# Editing a minibinder against a bacterial acyl-CoA thioesterase

The binder covered a surface of a bacterial acyl-CoA thioesterase made up of an exposed β-strand edge, a neighbouring helix and the loops around them. The strand offered backbone hydrogen bonds, while the helix presented small hydrophobic side chains beside a glutamate. All structures and outcomes here were model predictions, and experiments might show different effects on binding.

Target sequence: MSEKRVVETALRARYAETDAMGIVYHANYIVWFEVGRGEYMRRIGGDYAEWEAQGIFLPVAEVWARFPAPARYGDVVKVRTWVEEVRSRGVTFGYEVAKDDQILATGWTKHVCVDAEGRVRTLPPKLREILRGEG

Starting binder, 70 residues: GRELYLRFSLKFNKQSFRVYKEFKEKNGGLKSFKKRSERREYLLSMIRKHGIHDDLQVRIVAEIILYKFQ

Backbone model:
Amino acid sequence: MSEKRVVETALRARYAETDAMGIVYHANYIVWFEVGRGEYMRRIGGDYAEWEAQGIFLPVAEVWARFPAPARYGDVVKVRTWVEEVRSRGVTFGYEVAKDDQILATGWTKHVCVDAEGRVRTLPPKLREILRGEG
Amino acid sequence: GRELYLRFSLKFNKQSFRVYKEFKEKNGGLKSFKKRSERREYLLSMIRKHGIHDDLQVRIVAEIILYKFQ
């Protein structure tokens, strides 16, 4: 059985994140994904800031999400983040946003590794090991 | 059910990073903004000045930056 590291981040839905009816905007889940991804990276020793200081960047290239149920102002949600796939020049993160046992959103983000000039490059071996849970 | 799919160019990502840097510099030196709405409007205008015009993309960039500086 393959084992996936899942990092869980608790967030509270804020008024500014909701429409006039108190429902969280779909675009705001992308923000929540970014928050969860940042926490994931910090916990595995792959802090973005440290890699960016070395000229290694992981900009987002694609995002997909489904929204089976809405989050509302004041909800406390859990953002679950994991690495879905590691490729030579990129990484895919998976996400699940839940309120208690109810799934509010699921999705993924695909990232491409680039240098400081924005040229696509391979993931440094150490970063690849970290993302695969080997480091 | 409802879905969202977005593709982000390298140009978009570079633009977003430039907005973040500029806002961080000015927000750190401009903490005297009187209201959150003024800061938000300033950020929105900055995002568009940097060439990001799609409403969904503008919202995503703005919310990420505002979350980082709350």

Binder residues 2 to 8 ran antiparallel to the target strand, with Arg2, Leu4, Leu6 and Phe8 making backbone hydrogen bonds to target Phe67, Ala65, Val63 and Ala61. The binder's third helix lay against the target helix from Ala27 to Val35.

Each mutant was made from, and compared with, the best design at that point, called the parent. Residues belong to the binder unless marked as the target's.

## 1. K68A

K68A made predicted binding far weaker. Lys68, in the third helix, had formed a salt bridge with target Glu34, and the alanine mutant could not be placed reliably on the target. The starting design may have depended on that charge pair to hold its helix in position.

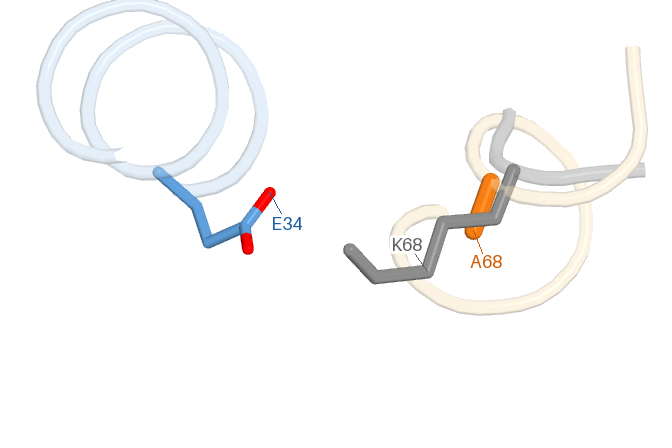
K68A laid onto the parent's pose, with the old side chain in gray, the new one in orange and target Glu34 in blue. Each close-up shows one of several predicted models, with close polar atoms joined by dashes; the description keeps to bonds found in a majority of the models.

## 2. Y5H, I64R, Q70H

The mutant with Y5H, I64R and Q70H was inferior by the score. In the parent, Tyr5 hydrogen-bonded to target Glu62 and lay against target Trp64 and Trp108, Ile64 touched target Val31 and Glu34, and Gln70 hydrogen-bonded to target Arg14. No trustworthy arrangement emerged for the mutant, and no single edit could be blamed.

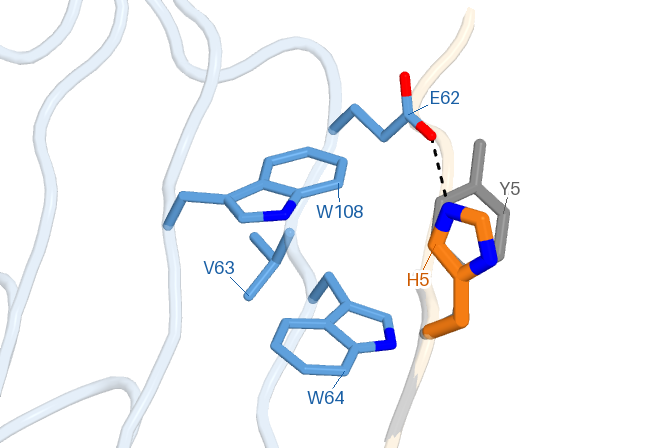
Y5H with target Glu62, Val63, Trp64 and Trp108.

## 3. N13W, R36L, I64R

With N13W, R36L and I64R, predicted binding was stronger, and this mutant became the parent. In the first helix, Trp13 kept asparagine's contact with target Pro59 and its hydrogen bond to the backbone of target Val60, and added packing against that valine. Arg64 still touched target Val31 and now formed a salt bridge with target Glu34. Position 36 had no consistent contact before or after.

Extra buried surface and a new charge pair were both plausible contributors, though I64R had also been part of the inferior mutant 2.

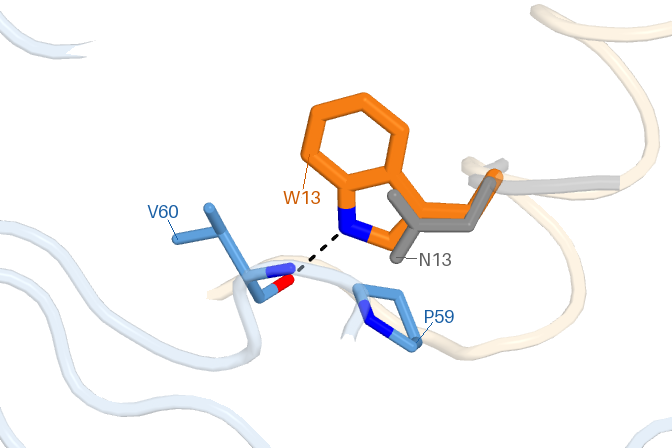
N13W with target Pro59 and Val60.

## 4. E63A

E63A was superior by the score and was carried forward. Glu63, in the third helix, had pressed against target Asn28 and hydrogen-bonded to it, whereas alanine only grazed target Ala27, Asn28 and Val31. Other contacts rearranged, with Leu36 reaching target Tyr15 and Arg59 leaving target Tyr25. A small side chain may have let the helices settle together better, outweighing the lost bond.

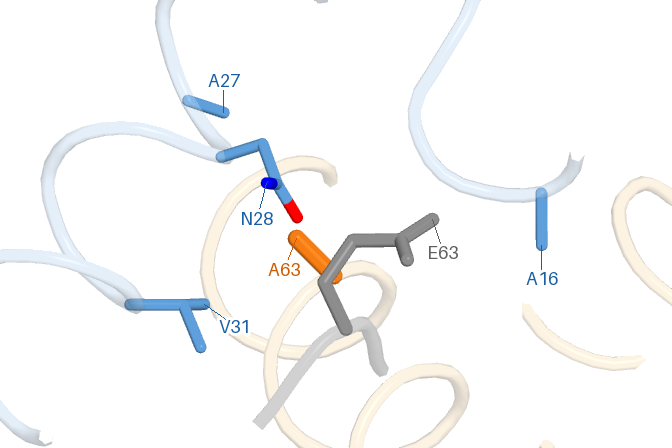
E63A with target Ala16, Ala27, Asn28 and Val31.

## 5. L4I, Y5H, F8A

Together, L4I, Y5H and F8A left predicted binding about the same, so the parent stayed. Ile4 touched target Ile30 and Phe67 as leucine had, and His5 kept the hydrogen bond to target Glu62. Ala8 lost phenylalanine's packing against target Val60, Ala61 and Val63 but kept its backbone bond. This suggested that strand pairing did not require a large residue there.

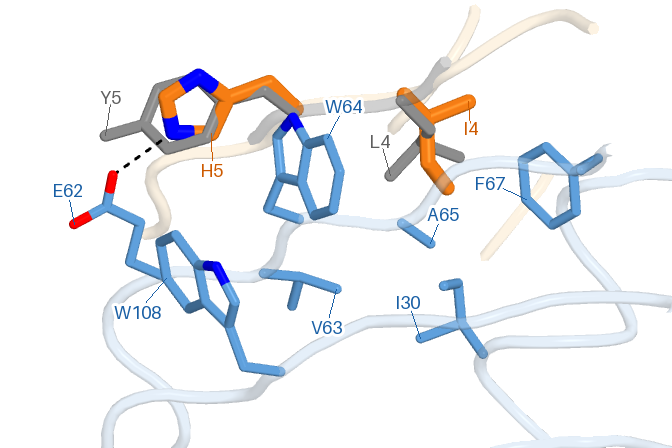
L4I and Y5H with target Ile30, Glu62, Val63, Trp64, Ala65, Phe67 and Trp108.

## 6. R64F

R64F was about level with the parent by the score and was not kept. Phenylalanine gave up the salt bridge to target Glu34 and instead lay across target Ile30, Val31 and Glu34. Broader packing apparently made up for the charge pair.

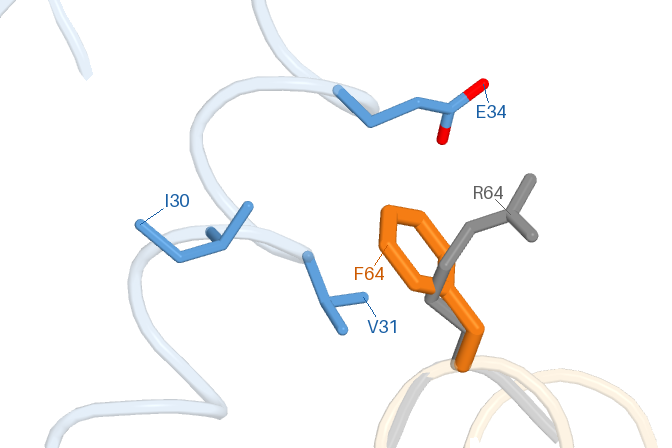
R64F with target Ile30, Val31 and Glu34.

## 7. R7Y, K14L

R7Y with K14L weakened predicted binding. On the strand, Tyr7 rested against target Glu62 as arginine had, while Leu14 touched target Glu117, where lysine had made no lasting contact. Both edits removed positive charge near target glutamates, which may have cost more than the added packing returned.

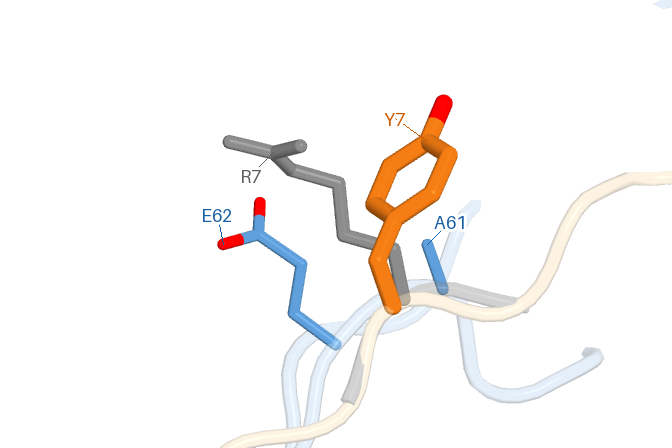
R7Y with target Ala61 and Glu62.

## 8. R2G, Y5D, F8W

The combination of R2G, Y5D and F8W was far inferior by the score, and its placement was uncertain. All three edits fell in the pairing segment. Glycine could have loosened the backbone bonded to target Phe67, aspartate could have repelled target Glu62, and tryptophan could have crowded target Val60 and Val63, but these possibilities were not separated.

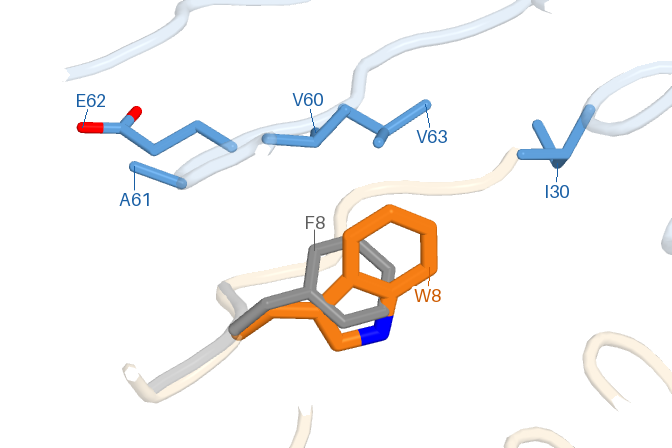
F8W with target Ile30, Val60, Ala61, Glu62 and Val63.

## 9. W13I, L36I, I60Y

After W13I, L36I and I60Y, predicted binding was much weaker, and the binder shifted on the target. Ile13 lay against target Pro59 and Ala61, where the parent's tryptophan only brushed the proline. However, position 36 lost target Tyr15 and Ala16, and position 60 lost target Ala27 and Ile30. Tyrosine may have been too large for the space Ile60 filled.

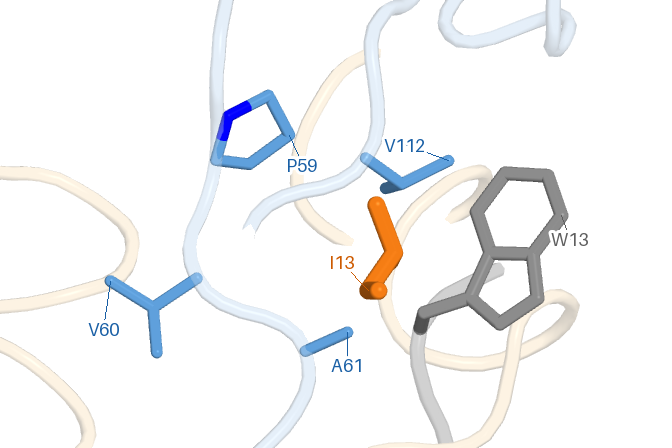
W13I, with the old binder laid onto the new pose, beside target Pro59, Val60, Ala61 and Val112.

## 10. Y5E, L10I, R40L

Y5E, L10I and R40L produced no clear change in predicted binding and were not retained. Glu5 lost tyrosine's hydrogen bond and aromatic packing, while Ile10 kept leucine's contact with target Gly118. In the second helix, Leu40 lost arginine's contacts with target Ala16 and Tyr25. New packing of Trp13 against target Phe57 and Val114 may have offset these losses.

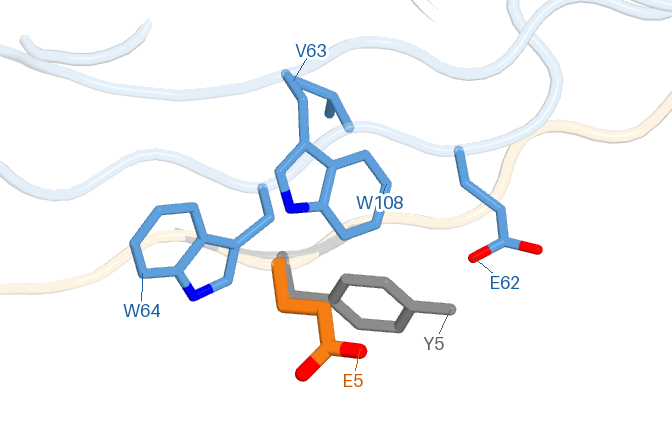
Y5E with target Glu62, Val63, Trp64 and Trp108.

## 11. L4P, A63L, Y67F

The mutant carrying L4P, A63L and Y67F was far inferior by the score, and it sat differently on the target. Proline has no amide hydrogen, and Pro4 lost both the backbone bond to target Ala65 and leucine's packing. Leu63 made fuller contact with the target helix than alanine had, while Phe67 kept target Val31 and Val35 but lost target Arg14. Disrupted strand pairing was a likely cause, though not an isolated one.

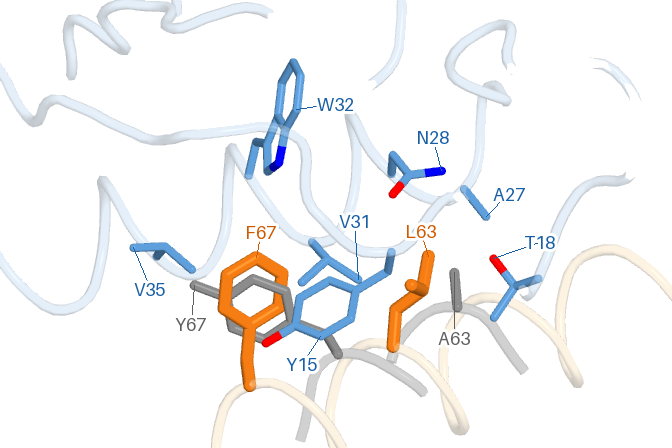
Y67F and A63L with target Tyr15, Thr18, Ala27, Asn28, Val31, Trp32 and Val35.

## 12. A63S

A63S gave weaker predicted binding. Like alanine, serine only skimmed target Asn28 and Val31, but Leu36 lost target Tyr15 and Arg40 lost target Tyr25. The local contacts explained little. One possibility was the cost of partly burying a hydroxyl without a partner.

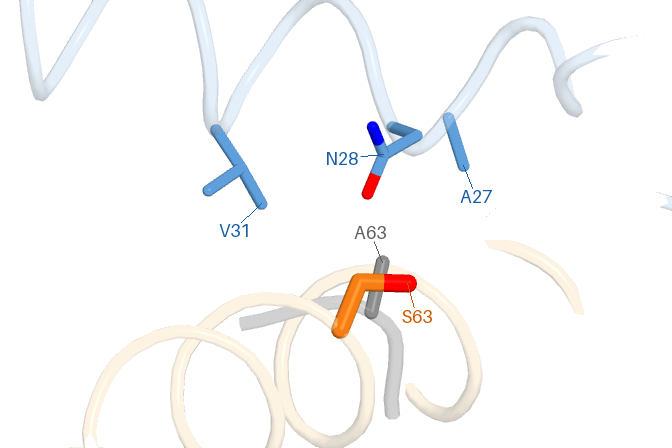
A63S with target Ala27, Asn28 and Val31.

## 13. R7F, A63F

Pairing R7F with A63F made predicted binding far weaker. Phe7 stayed against target Glu62 but lacked arginine's complementary charge. Phe63 spread over target Glu17, Tyr25, Ala27 and Asn28, while Leu36 and Arg40 lost packing. The ring may have wedged the surfaces apart, although the lost charge could also have contributed.

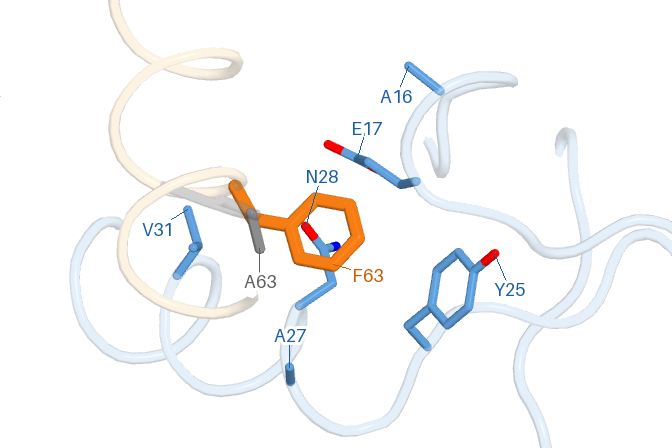
A63F with target Ala16, Glu17, Tyr25, Ala27, Asn28 and Val31.

## 14. Y5F, W13V, Y67H

Y5F, W13V and Y67H yielded a mutant far inferior by the score. Phe5 kept the aromatic packing but had no hydroxyl to bond with target Glu62, and Val13 touched target Pro59. His67 stayed on target Val31 and Val35 but lost target Arg14. Since mutant 10 had tolerated losing the Tyr5 bond, positions 13 and 67 seemed the likelier causes.

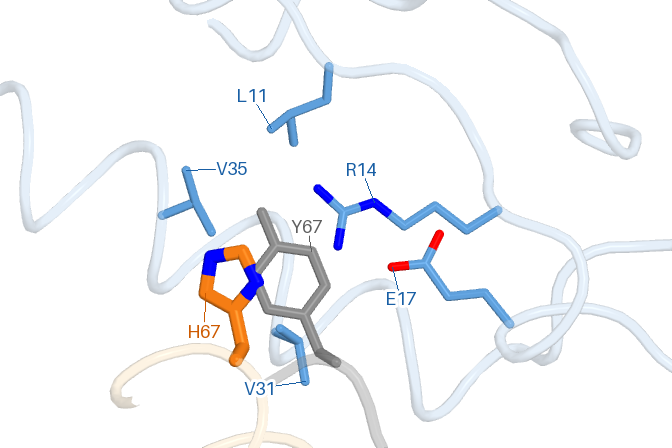
Y67H with target Leu11, Arg14, Glu17, Val31 and Val35.

## 15. L4W, R40E, R64N

With L4W, R40E and R64N, predicted binding became much weaker. Trp4 kept leucine's contacts and extended to target His26 and Ala27. Glu40 lost target Ala16 and Tyr25, and Asn64 left target Val31 and traded the salt bridge to target Glu34 for a hydrogen bond. Crowding at position 4 and the loss of positive charge were both possible explanations.

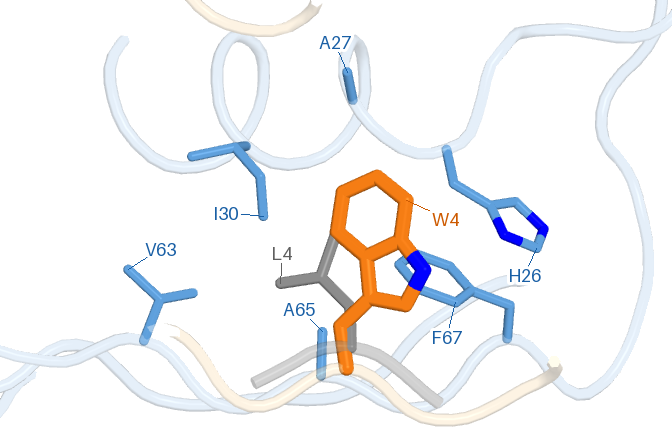
L4W with target His26, Ala27, Ile30, Val63, Ala65 and Phe67.

## 16. L4F

L4F alone was inferior by the score. Phenylalanine kept the backbone bond and the packing against target Ile30 and Phe67, and added target His26, but neighbouring Glu3 lost its packing against target Trp64. Given that isoleucine had been tolerated, the site appeared to suit a medium aliphatic side chain better than an aromatic ring.

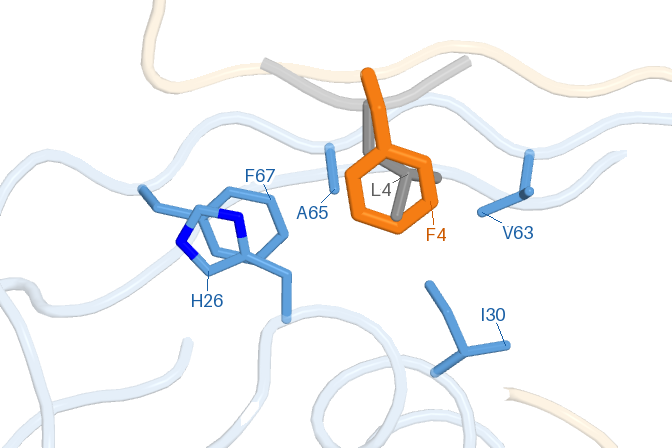
L4F with target His26, Ile30, Val63, Ala65 and Phe67.

## 17. F8L, F17R

F8L with F17R strengthened predicted binding, and both edits passed into the parent. Leu8 kept the backbone bond to target Ala61, with its packing narrowed to target Val60. Arg17 lightly touched target Phe57, where phenylalanine had made no consistent contact. Trp13 gained target Phe57 and Val114, and Lys14 bonded to the backbone of target Glu117. Either edit may have helped seat the first helix against these loops.

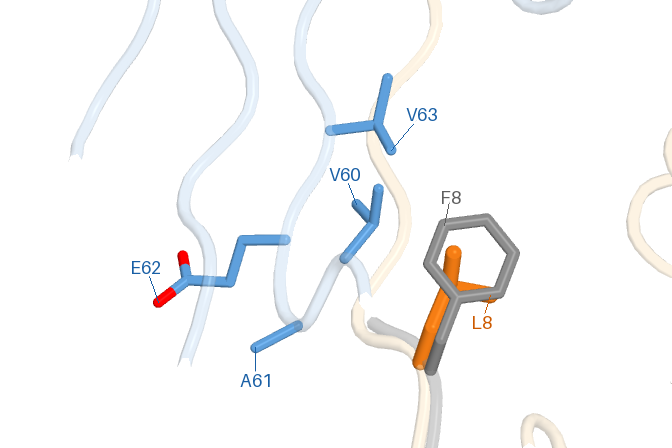
F8L with target Val60, Ala61, Glu62 and Val63.

## 18. R2K, E3N, L8E

R2K, E3N and L8E together were inferior by the score. Lys2 kept the main pairing with target Phe67 but lost arginine's additional bonds to the backbone of target Phe67 and Pro68. Asn3 lost glutamate's hydrogen bond to target Trp64. Glu8 stayed paired but put a charge against target Val60 and Ala61, probably a poor match for these nonpolar residues.

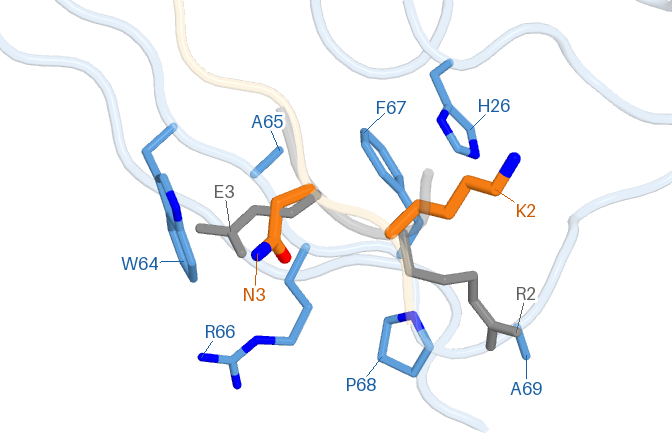
R2K and E3N with target His26, Trp64, Ala65, Arg66, Phe67, Pro68 and Ala69.

## The resulting design

Mutant 17 was the best overall, carrying F8L, N13W, F17R, R36L, E63A and I64R. It was far superior to the starting design by the score, and its interface was predicted with confidence.

Final sequence: GRELYLRLSLKFWKQSRRVYKEFKEKNGGLKSFKKLSERREYLLSMIRKHGIHDDLQVRIVAARILYKFQ

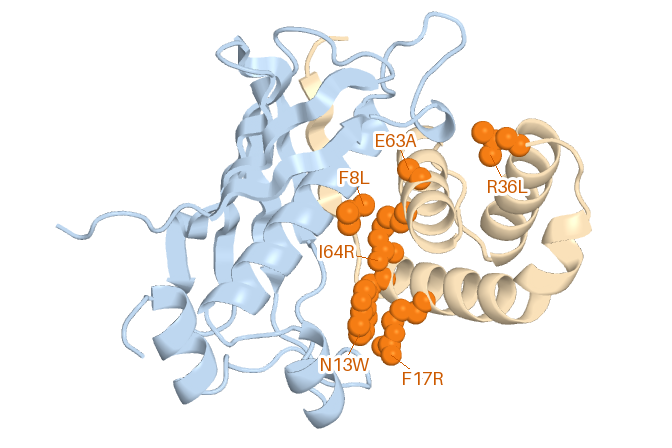
The final complex, with the target in pale blue, the binder in pale orange and side chains changed from the start as orange spheres.

## What the target wanted from a binder

The predictions favored unbroken backbone pairing between binder positions 2 to 8 and target Ala61 to Phe67. Position 4 suited leucine or isoleucine, and position 8 a modest nonpolar residue. The best design had Glu3 against target Trp64 and Arg7 paired with target Glu62, while position 5 was more forgiving.

Against the target helix, the predictions favored Ile60, a small nonpolar Ala63, and Tyr67 spanning target Arg14, Val31 and Val35. Position 64 accepted either arginine for a salt bridge or phenylalanine for packing. Lys68 mattered at the start, although it made no steady contact in the final model. Trp13 covered target Phe57, Pro59 and Val114, and Leu36 and Arg40 met target Ala16.

Single edits argued against phenylalanine at position 4 and serine or glutamate at 63. Combined edits argued, less directly, against proline in the strand, bulky residues at 60 or 63, replacing Tyr67, and removing positive charge near target Glu62 and Glu117.